Target, the putative HNH nuclease YajD from Clostridium: MAILYKCRRRGCMKLAEEDSKYCSLHKDIELQRYKEYKRNKRNDKEYKKVNDFYNTKEWTRLRDLMRSEYLGMCVVCWAKDKIEMLHTIHHVEEVRDNFDRRLDASNLIGLCSSCHKRVHDEYKKGVQQKKNMQKILFGLIRKFGEEFKRNTGGV

Starting design, a 94-residue minibinder: DWERGFRDLERELDDEEERELLREAMRLIQDLMRRRRFSERELQETQREVAEIYQELADRLRRRGLEERARRLKRAIFRALYALQQARQERARR

Co-folded model of the target and the binder:
Amino acid sequence: MAILYKCRRRGCMKLAEEDSKYCSLHKDIELQRYKEYKRNKRNDKEYKKVNDFYNTKEWTRLRDLMRSEYLGMCVVCWAKDKIEMLHTIHHVEEVRDNFDRRLDASNLIGLCSSCHKRVHDEYKKGVQQKKNMQKILFGLIRKFGEEFKRNTGGV
Amino acid sequence: DWERGFRDLERELDDEEERELLREAMRLIQDLMRRRRFSERELQETQREVAEIYQELADRLRRRGLEERARRLKRAIFRALYALQQARQERARR
């Protein structure tokens, strides 16, 4: 005599499959929930890794150096002939996306709060918009360096 | 040091209103720089005032086609404001 059990999904009246708590339909749904749970756990671990980095002395030292390198100014505003204090040293390739470049000075740009928000808004629009914005920012990093490297003339 | 770029530009400007704008920007920075200490608010207020003068003077120079002078002005202003930031940080540590 086989003992048959109902699917454990609330409100489901189907019989569970053999060796499962669920019917064929809800077995697939529960598999998708498990995959999402595992994905969320990986994301939480990566988030902690990024947060731990921002608390390191290595980052604090580099950030302070980069503020000096950018003369305390927003580089995007500088390119537009505007004067705005930088608020953030921004990773052009974000730490979450490329951890290996987290301490790469060529990946860092000084931005005011307003420009930082606009950059993030562009990053959120999609992969192509993010890549386009990153290209612009890398170009500004080079342009700023060329302007002030020539101006410091080796004295 | 930061003052030299201002004085060089002043000698090269051929319009008295432009020279007066440059002198005012220099004076604002000098006044704050001479203090023994000053607040972040005072720094930000000076930066805002200098930025307004810079925009007017840079616009005048560009309208006259004097792009190299506008570039030299921009560099001088940015270096001076950085010197002011450094002075505040140094004095806050004392």

The site on the target comprised the loop residues L71, G72, M73, D81, K82, I83, M85 and V155, together with helical residues including S68, W78, F144, E147, F148, N151 and T152. The binder approached it with helices 3 and 4. All structures and outcomes described here were computed, and none was measured. Each mutant was built on the current lead, initially the starting design, and compared with it.

The mutant Q47Y+Q55N+Y82Q outperformed the starting design in silico and became the current lead. On helix 3, Y47 kept the glutamine's contact with target M85 and also reached target L71, while N55 hydrogen-bonded to the backbone of target I83 in place of D81. On helix 4, Q82 stayed against target L71 but traded the tyrosine's hydrogen bond to target S68 for one to the backbone of target F148. Binder Y54 and D59 also engaged target K82. Because the edits came together, none could be credited alone.

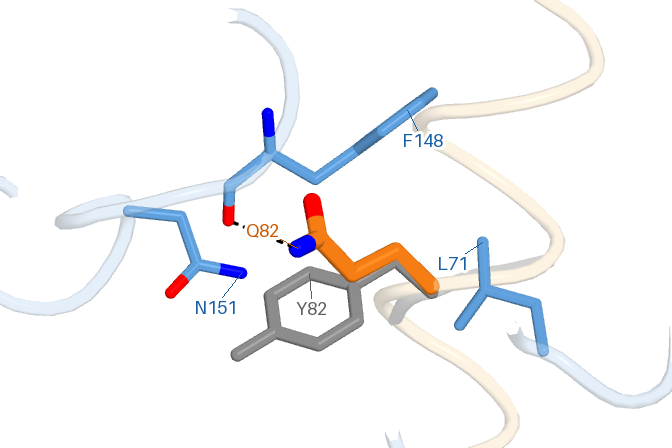
Y82Q near target L71, F148 and N151, with the old binder laid onto the new pose, the old side chain in gray, the new one in orange and target residues in blue. The close-ups each come from a single predicted structure, whose polar contacts are dashed; the text follows the consensus of the predictions, so the two can differ.

With Q85I, on helix 4, the modelled interface improved greatly, and the edit was carried forward. The glutamine had been hydrogen-bonded to target S68, whereas the isoleucine rested against target L71. Binder Y47 gained a hydrogen bond to the L71 backbone and a contact with target I83, and binder Q44 reached target M85. A branched aliphatic side chain probably suited the neighboring leucine better than an amide did.

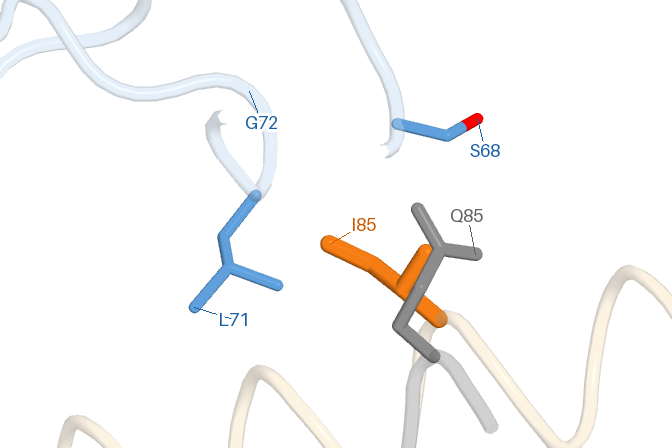
Q85I with target S68, L71 and G72.

R75H underperformed in silico. The helix 4 arginine had only grazed target E147 and N151, and the histidine kept just the faint contact with N151. Binder R79 lost its hydrogen bond to that residue. Reduced charge near the acidic E147 may have contributed, but such marginal contacts explained little.

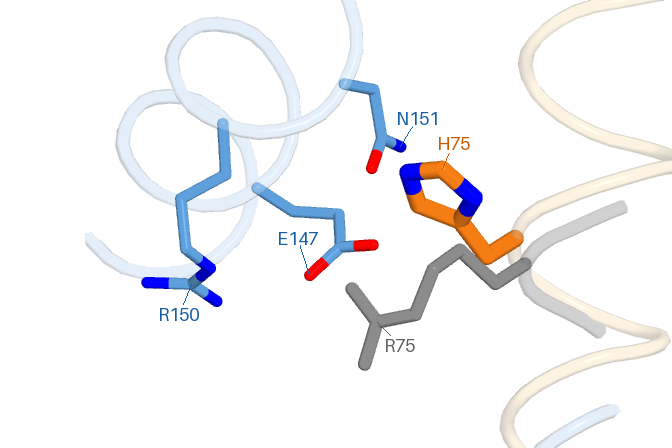
R75H with target E147, R150 and N151.

The modelled interface deteriorated with Y47S. The tyrosine had spanned target L71, G72, I83 and M85 and hydrogen-bonded to the L71 backbone, while the serine reached only M85. Binder F78 also shifted, leaving target F144 and E147 and meeting I83. Serine was presumably unable to replace the broad surface of the ring.

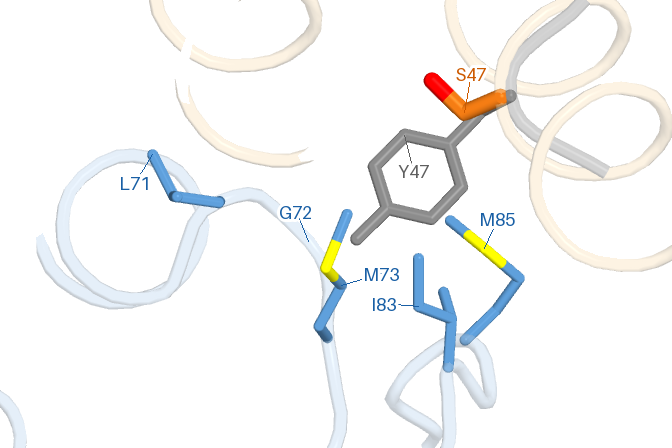
Y47S with target L71, G72, M73, I83 and M85.

Y54F+F78I+I85W underperformed the current lead by a wide margin. Without a hydroxyl, F54 lost the hydrogen bond to the backbone of target D81, and binder R62 lost its salt bridge to the same residue. I78 retained target L71, M73 and F148 but gave up W78, F144, E147 and N151, which the phenylalanine had also covered. W85 left target L71 for R67 and G72, and a new salt bridge from binder E40 to target R67 did not compensate. The cost could not be assigned to any single edit.

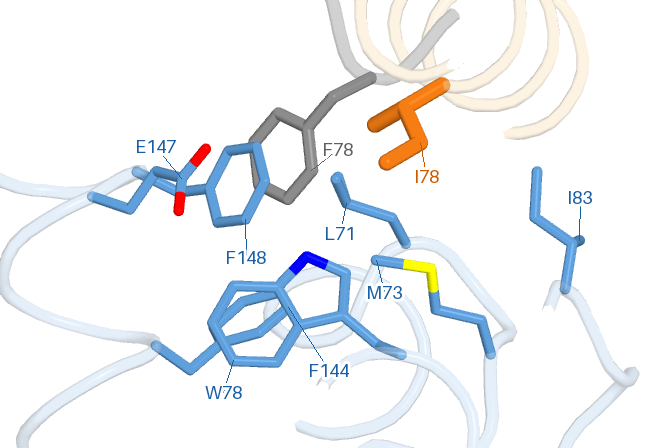
F78I with target L71, M73, W78, I83, F144, E147 and F148.

Y47R caused a large deterioration of the modelled interface. Of the tyrosine's partners, the arginine kept only target M85, and binder F78 lost target L71 and F144. Length evidently did not substitute for a ring, and a charged group was probably a poor match for this largely nonpolar patch.

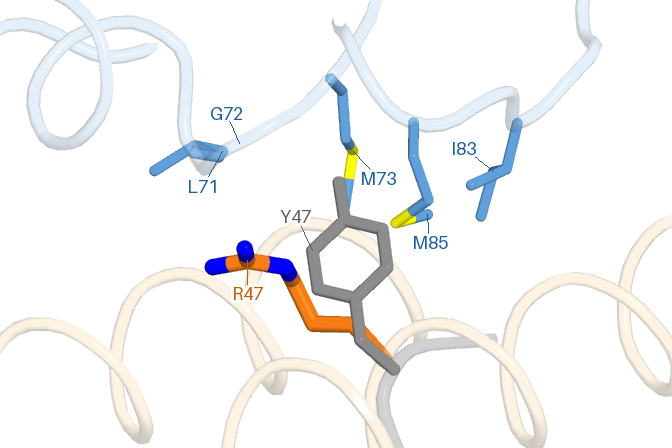
Y47R with target L71, G72, M73, I83 and M85.

R62Y, on helix 3, underperformed in silico. The arginine had formed a salt bridge with target D81 and a hydrogen bond to its backbone. The tyrosine still touched and hydrogen-bonded to D81 but carried no charge, suggesting that a neutral donor was an incomplete replacement for the ion pair.

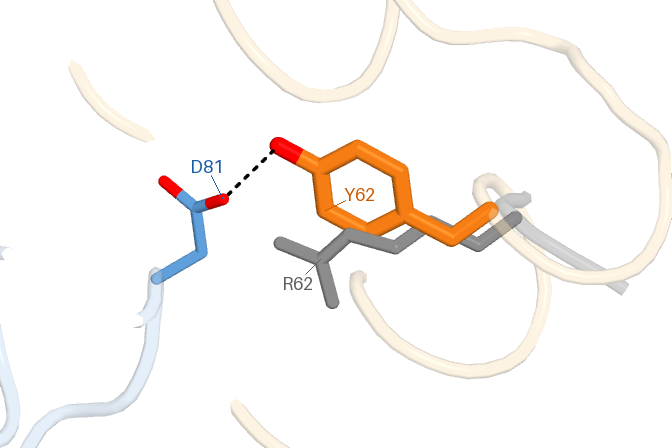
R62Y with target D81.

With K74Y, on helix 4, the modelled interface deteriorated sharply. The lysine had lain along target W78, donating a hydrogen bond to its backbone and forming a salt bridge with target D81. The tyrosine made a different hydrogen bond to W78 and touched target I83, but lost D81. Binder F78 also lost target E147 and F148, so the ring may have both removed a useful charge and disturbed the adjacent packing.

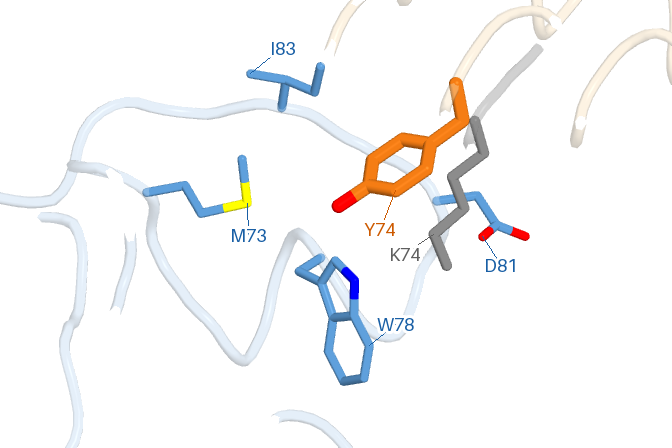
K74Y with target M73, W78, D81 and I83.

R62N also underperformed the current lead. Where the arginine had paired with target D81, the asparagine made no lasting contact with the target. It was probably too short to reach the aspartate and, like tyrosine, it offered no complementary charge.

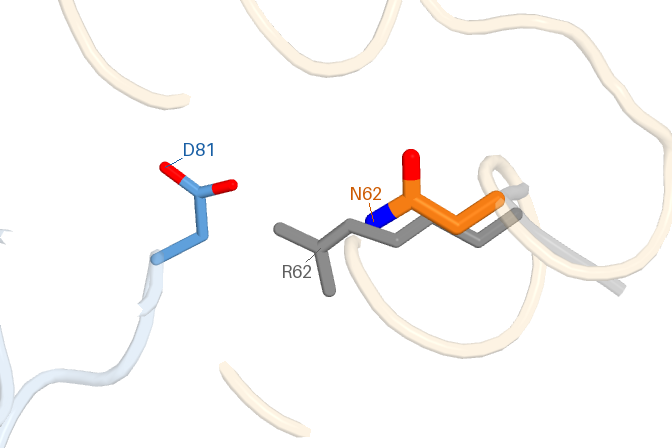
R62N with target D81.

K74R underperformed heavily in silico. The arginine preserved the contact with target W78 and the salt bridge to D81, and even added a salt bridge to target E147. However, the hydrogen bond to the W78 backbone disappeared, binder Y54 lost its packing against D81, and binder F78 lost target F144 and E147. Charge alone therefore seemed insufficient. Both replacements at position 74 lacked the backbone bond, which pointed to a need for lysine's slim shape and compact amino group.

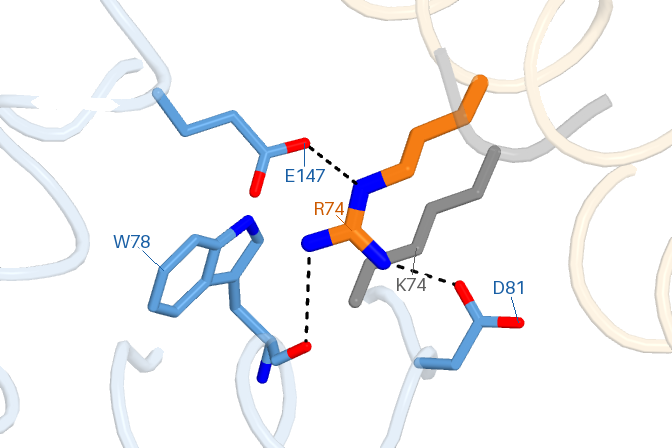
K74R with target W78, D81 and E147.

The modelled interface deteriorated markedly with I77Q. Both side chains touched target I83 from helix 4, but the edit placed a polar amide against that hydrocarbon surface. Binder Y54 lost packing against target D81, F78 lost target E147, and R79 lost its hydrogen bond to target N151. These scattered changes suggested that the isoleucine also helped to hold the surrounding binder residues in place.

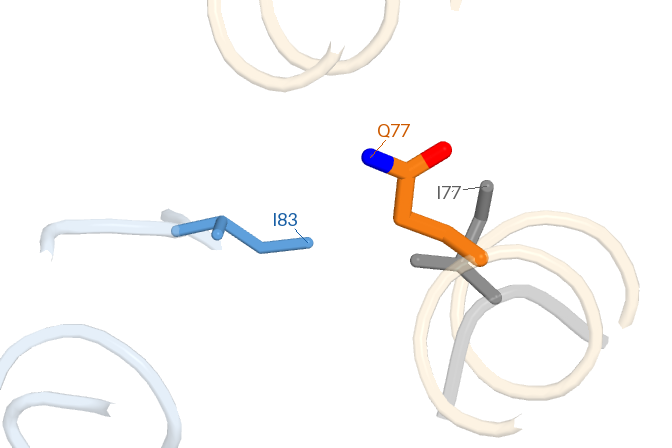
I77Q with target I83.

N55R fell far short of the current lead in silico. The asparagine had touched target K82 and hydrogen-bonded to the backbone of target I83, whereas the arginine found no stable partner. The salt bridge between binder D59 and target K82 was lost as well. A short amide probably matched the distance to this loop, while arginine was too long and brought positive charge close to the target lysine.

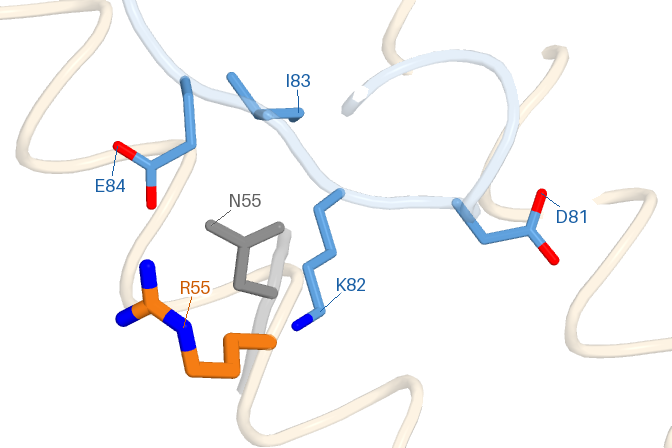
N55R with target D81, K82, I83 and E84.

Q82H outperformed the current lead in silico and replaced it. The glutamine had contacted target L71, F148 and N151. The histidine kept L71 and F148, exchanged N151 for T152, and hydrogen-bonded to the backbone of target V155, although binder R79 lost a hydrogen bond to N151. The imidazole plausibly suited this mixed surface by offering a flat face to the nonpolar residues and a polar edge to the backbone.

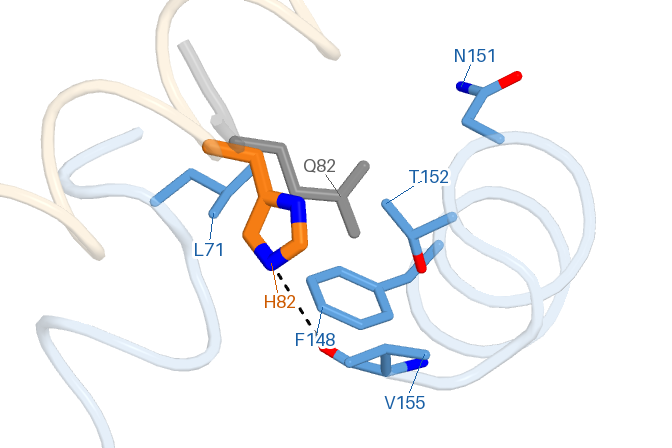
Q82H with target L71, F148, N151, T152 and V155.

With R62P+K74L+R79L, the modelled interface deteriorated severely. The salt bridges from positions 62 and 74 to target D81 both vanished. P62 made no persistent contact, and proline may also have strained helix 3. L74 lay against target W78 and I83, and L79 against target N151 and T152, but neither side chain could make the hydrogen bond its predecessor had made to the target backbone. Binder Y47 also lost target L71. The individual costs were not separable, although the result agreed with the earlier single edits at 62 and 74.

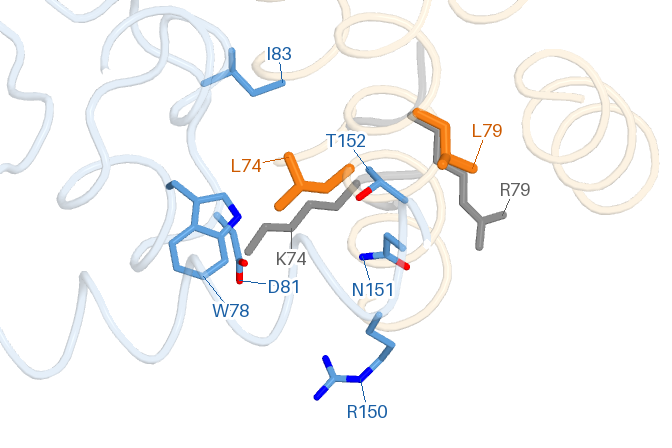
K74L and R79L with target W78, D81, I83, R150, N151 and T152.

R62N, now made on the lead carrying H82, underperformed in silico by a large margin. The asparagine again forfeited the salt bridge to target D81 and gained nothing in return. The result supported a role for the arginine in both backgrounds, but the contacts did not explain why the penalty was greater here.

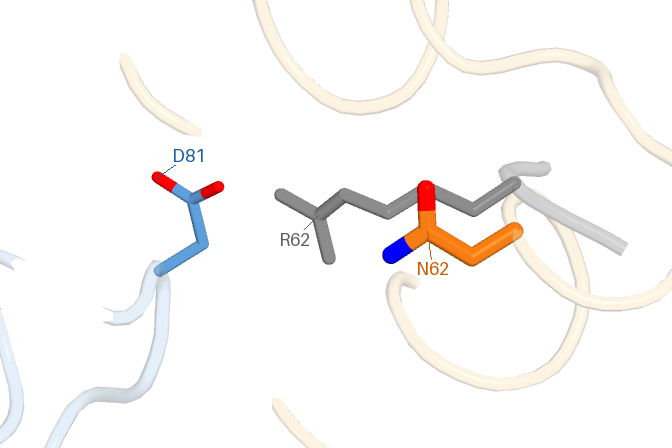
R62N with target D81.

Y47M produced a steep deterioration of the modelled interface. The methionine touched only target M85, losing L71, G72, I83 and the backbone hydrogen bond. Binder R48, I77 and F78 also lost contacts, with target M85, I83 and L71 respectively. Hydrophobicity by itself thus appeared inadequate, since this flexible chain was reduced to the same partner as serine and arginine. Why serine had cost less than the longer chains was unclear.

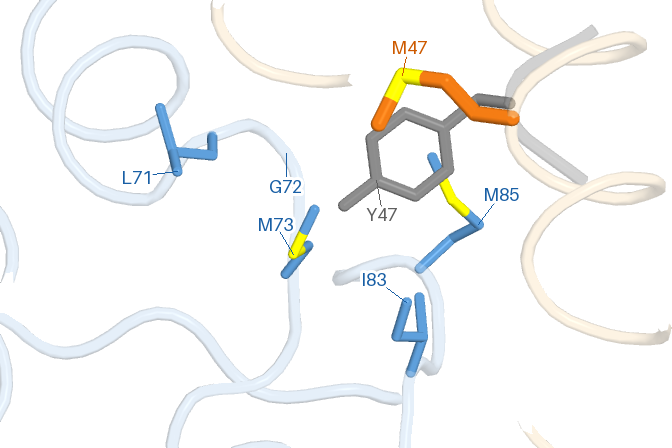
Y47M with target L71, G72, M73, I83 and M85.

Y47F performed on a par with the current lead in silico, and tyrosine was retained. The phenylalanine lost target L71, including the backbone hydrogen bond, but kept G72, I83 and M85 and added M73 and E84. Taken with the other edits at position 47, this suggested that the aromatic ring was the essential feature and that the hydroxyl was dispensable.

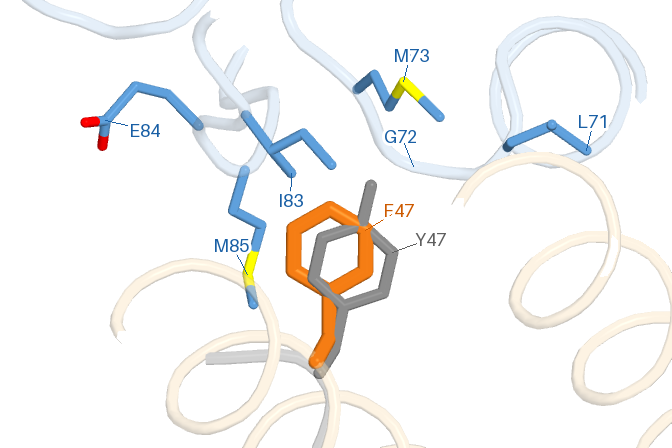
Y47F with target L71, G72, M73, I83, E84 and M85.

The best design overall was the Q82H mutant, which differed from the start by Q47Y+Q55N+Y82H+Q85I. It far outperformed the starting design in silico, and its interface was predicted with confidence.

Final design: DWERGFRDLERELDDEEERELLREAMRLIQDLMRRRRFSERELQETYREVAEIYNELADRLRRRGLEERARRLKRAIFRALHALIQARQERARR

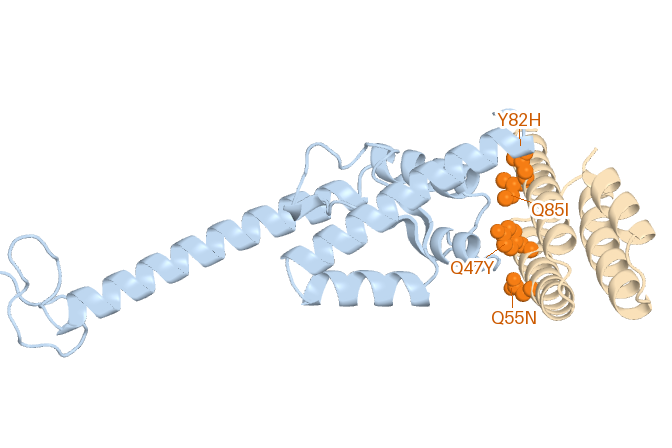
The whole final complex, with the target in pale blue, the binder in pale orange and the side chains that differ from the start as orange spheres.

Overall, the predictions favored a binder that covered the target's nonpolar surface and supplied well-placed polar groups at its edges. They favored an aromatic ring, tyrosine or phenylalanine, at binder position 47 against target G72, I83 and M85, and isoleucine over glutamine at 77 and 85, against target I83 and L71 respectively. Histidine was preferred to glutamine at 82, between target L71, F148 and the V155 backbone. Binder F78 covered a broad patch including target M73, F144 and F148, although it was changed only alongside other edits, as were Y54 and R79.

Among the polar contacts, the predictions favored positive charge around target D81, supplied by arginine at binder position 62 and specifically by lysine at 74, which also bonded to the target W78 backbone. Asparagine at 55 suited the target I83 backbone, and arginine was preferred to histidine at 75. The changes to avoid, by these predictions, were non-aromatic residues at 47, neutral residues at 62, bulkier side chains at 74, arginine at 55 and a polar amide at 77.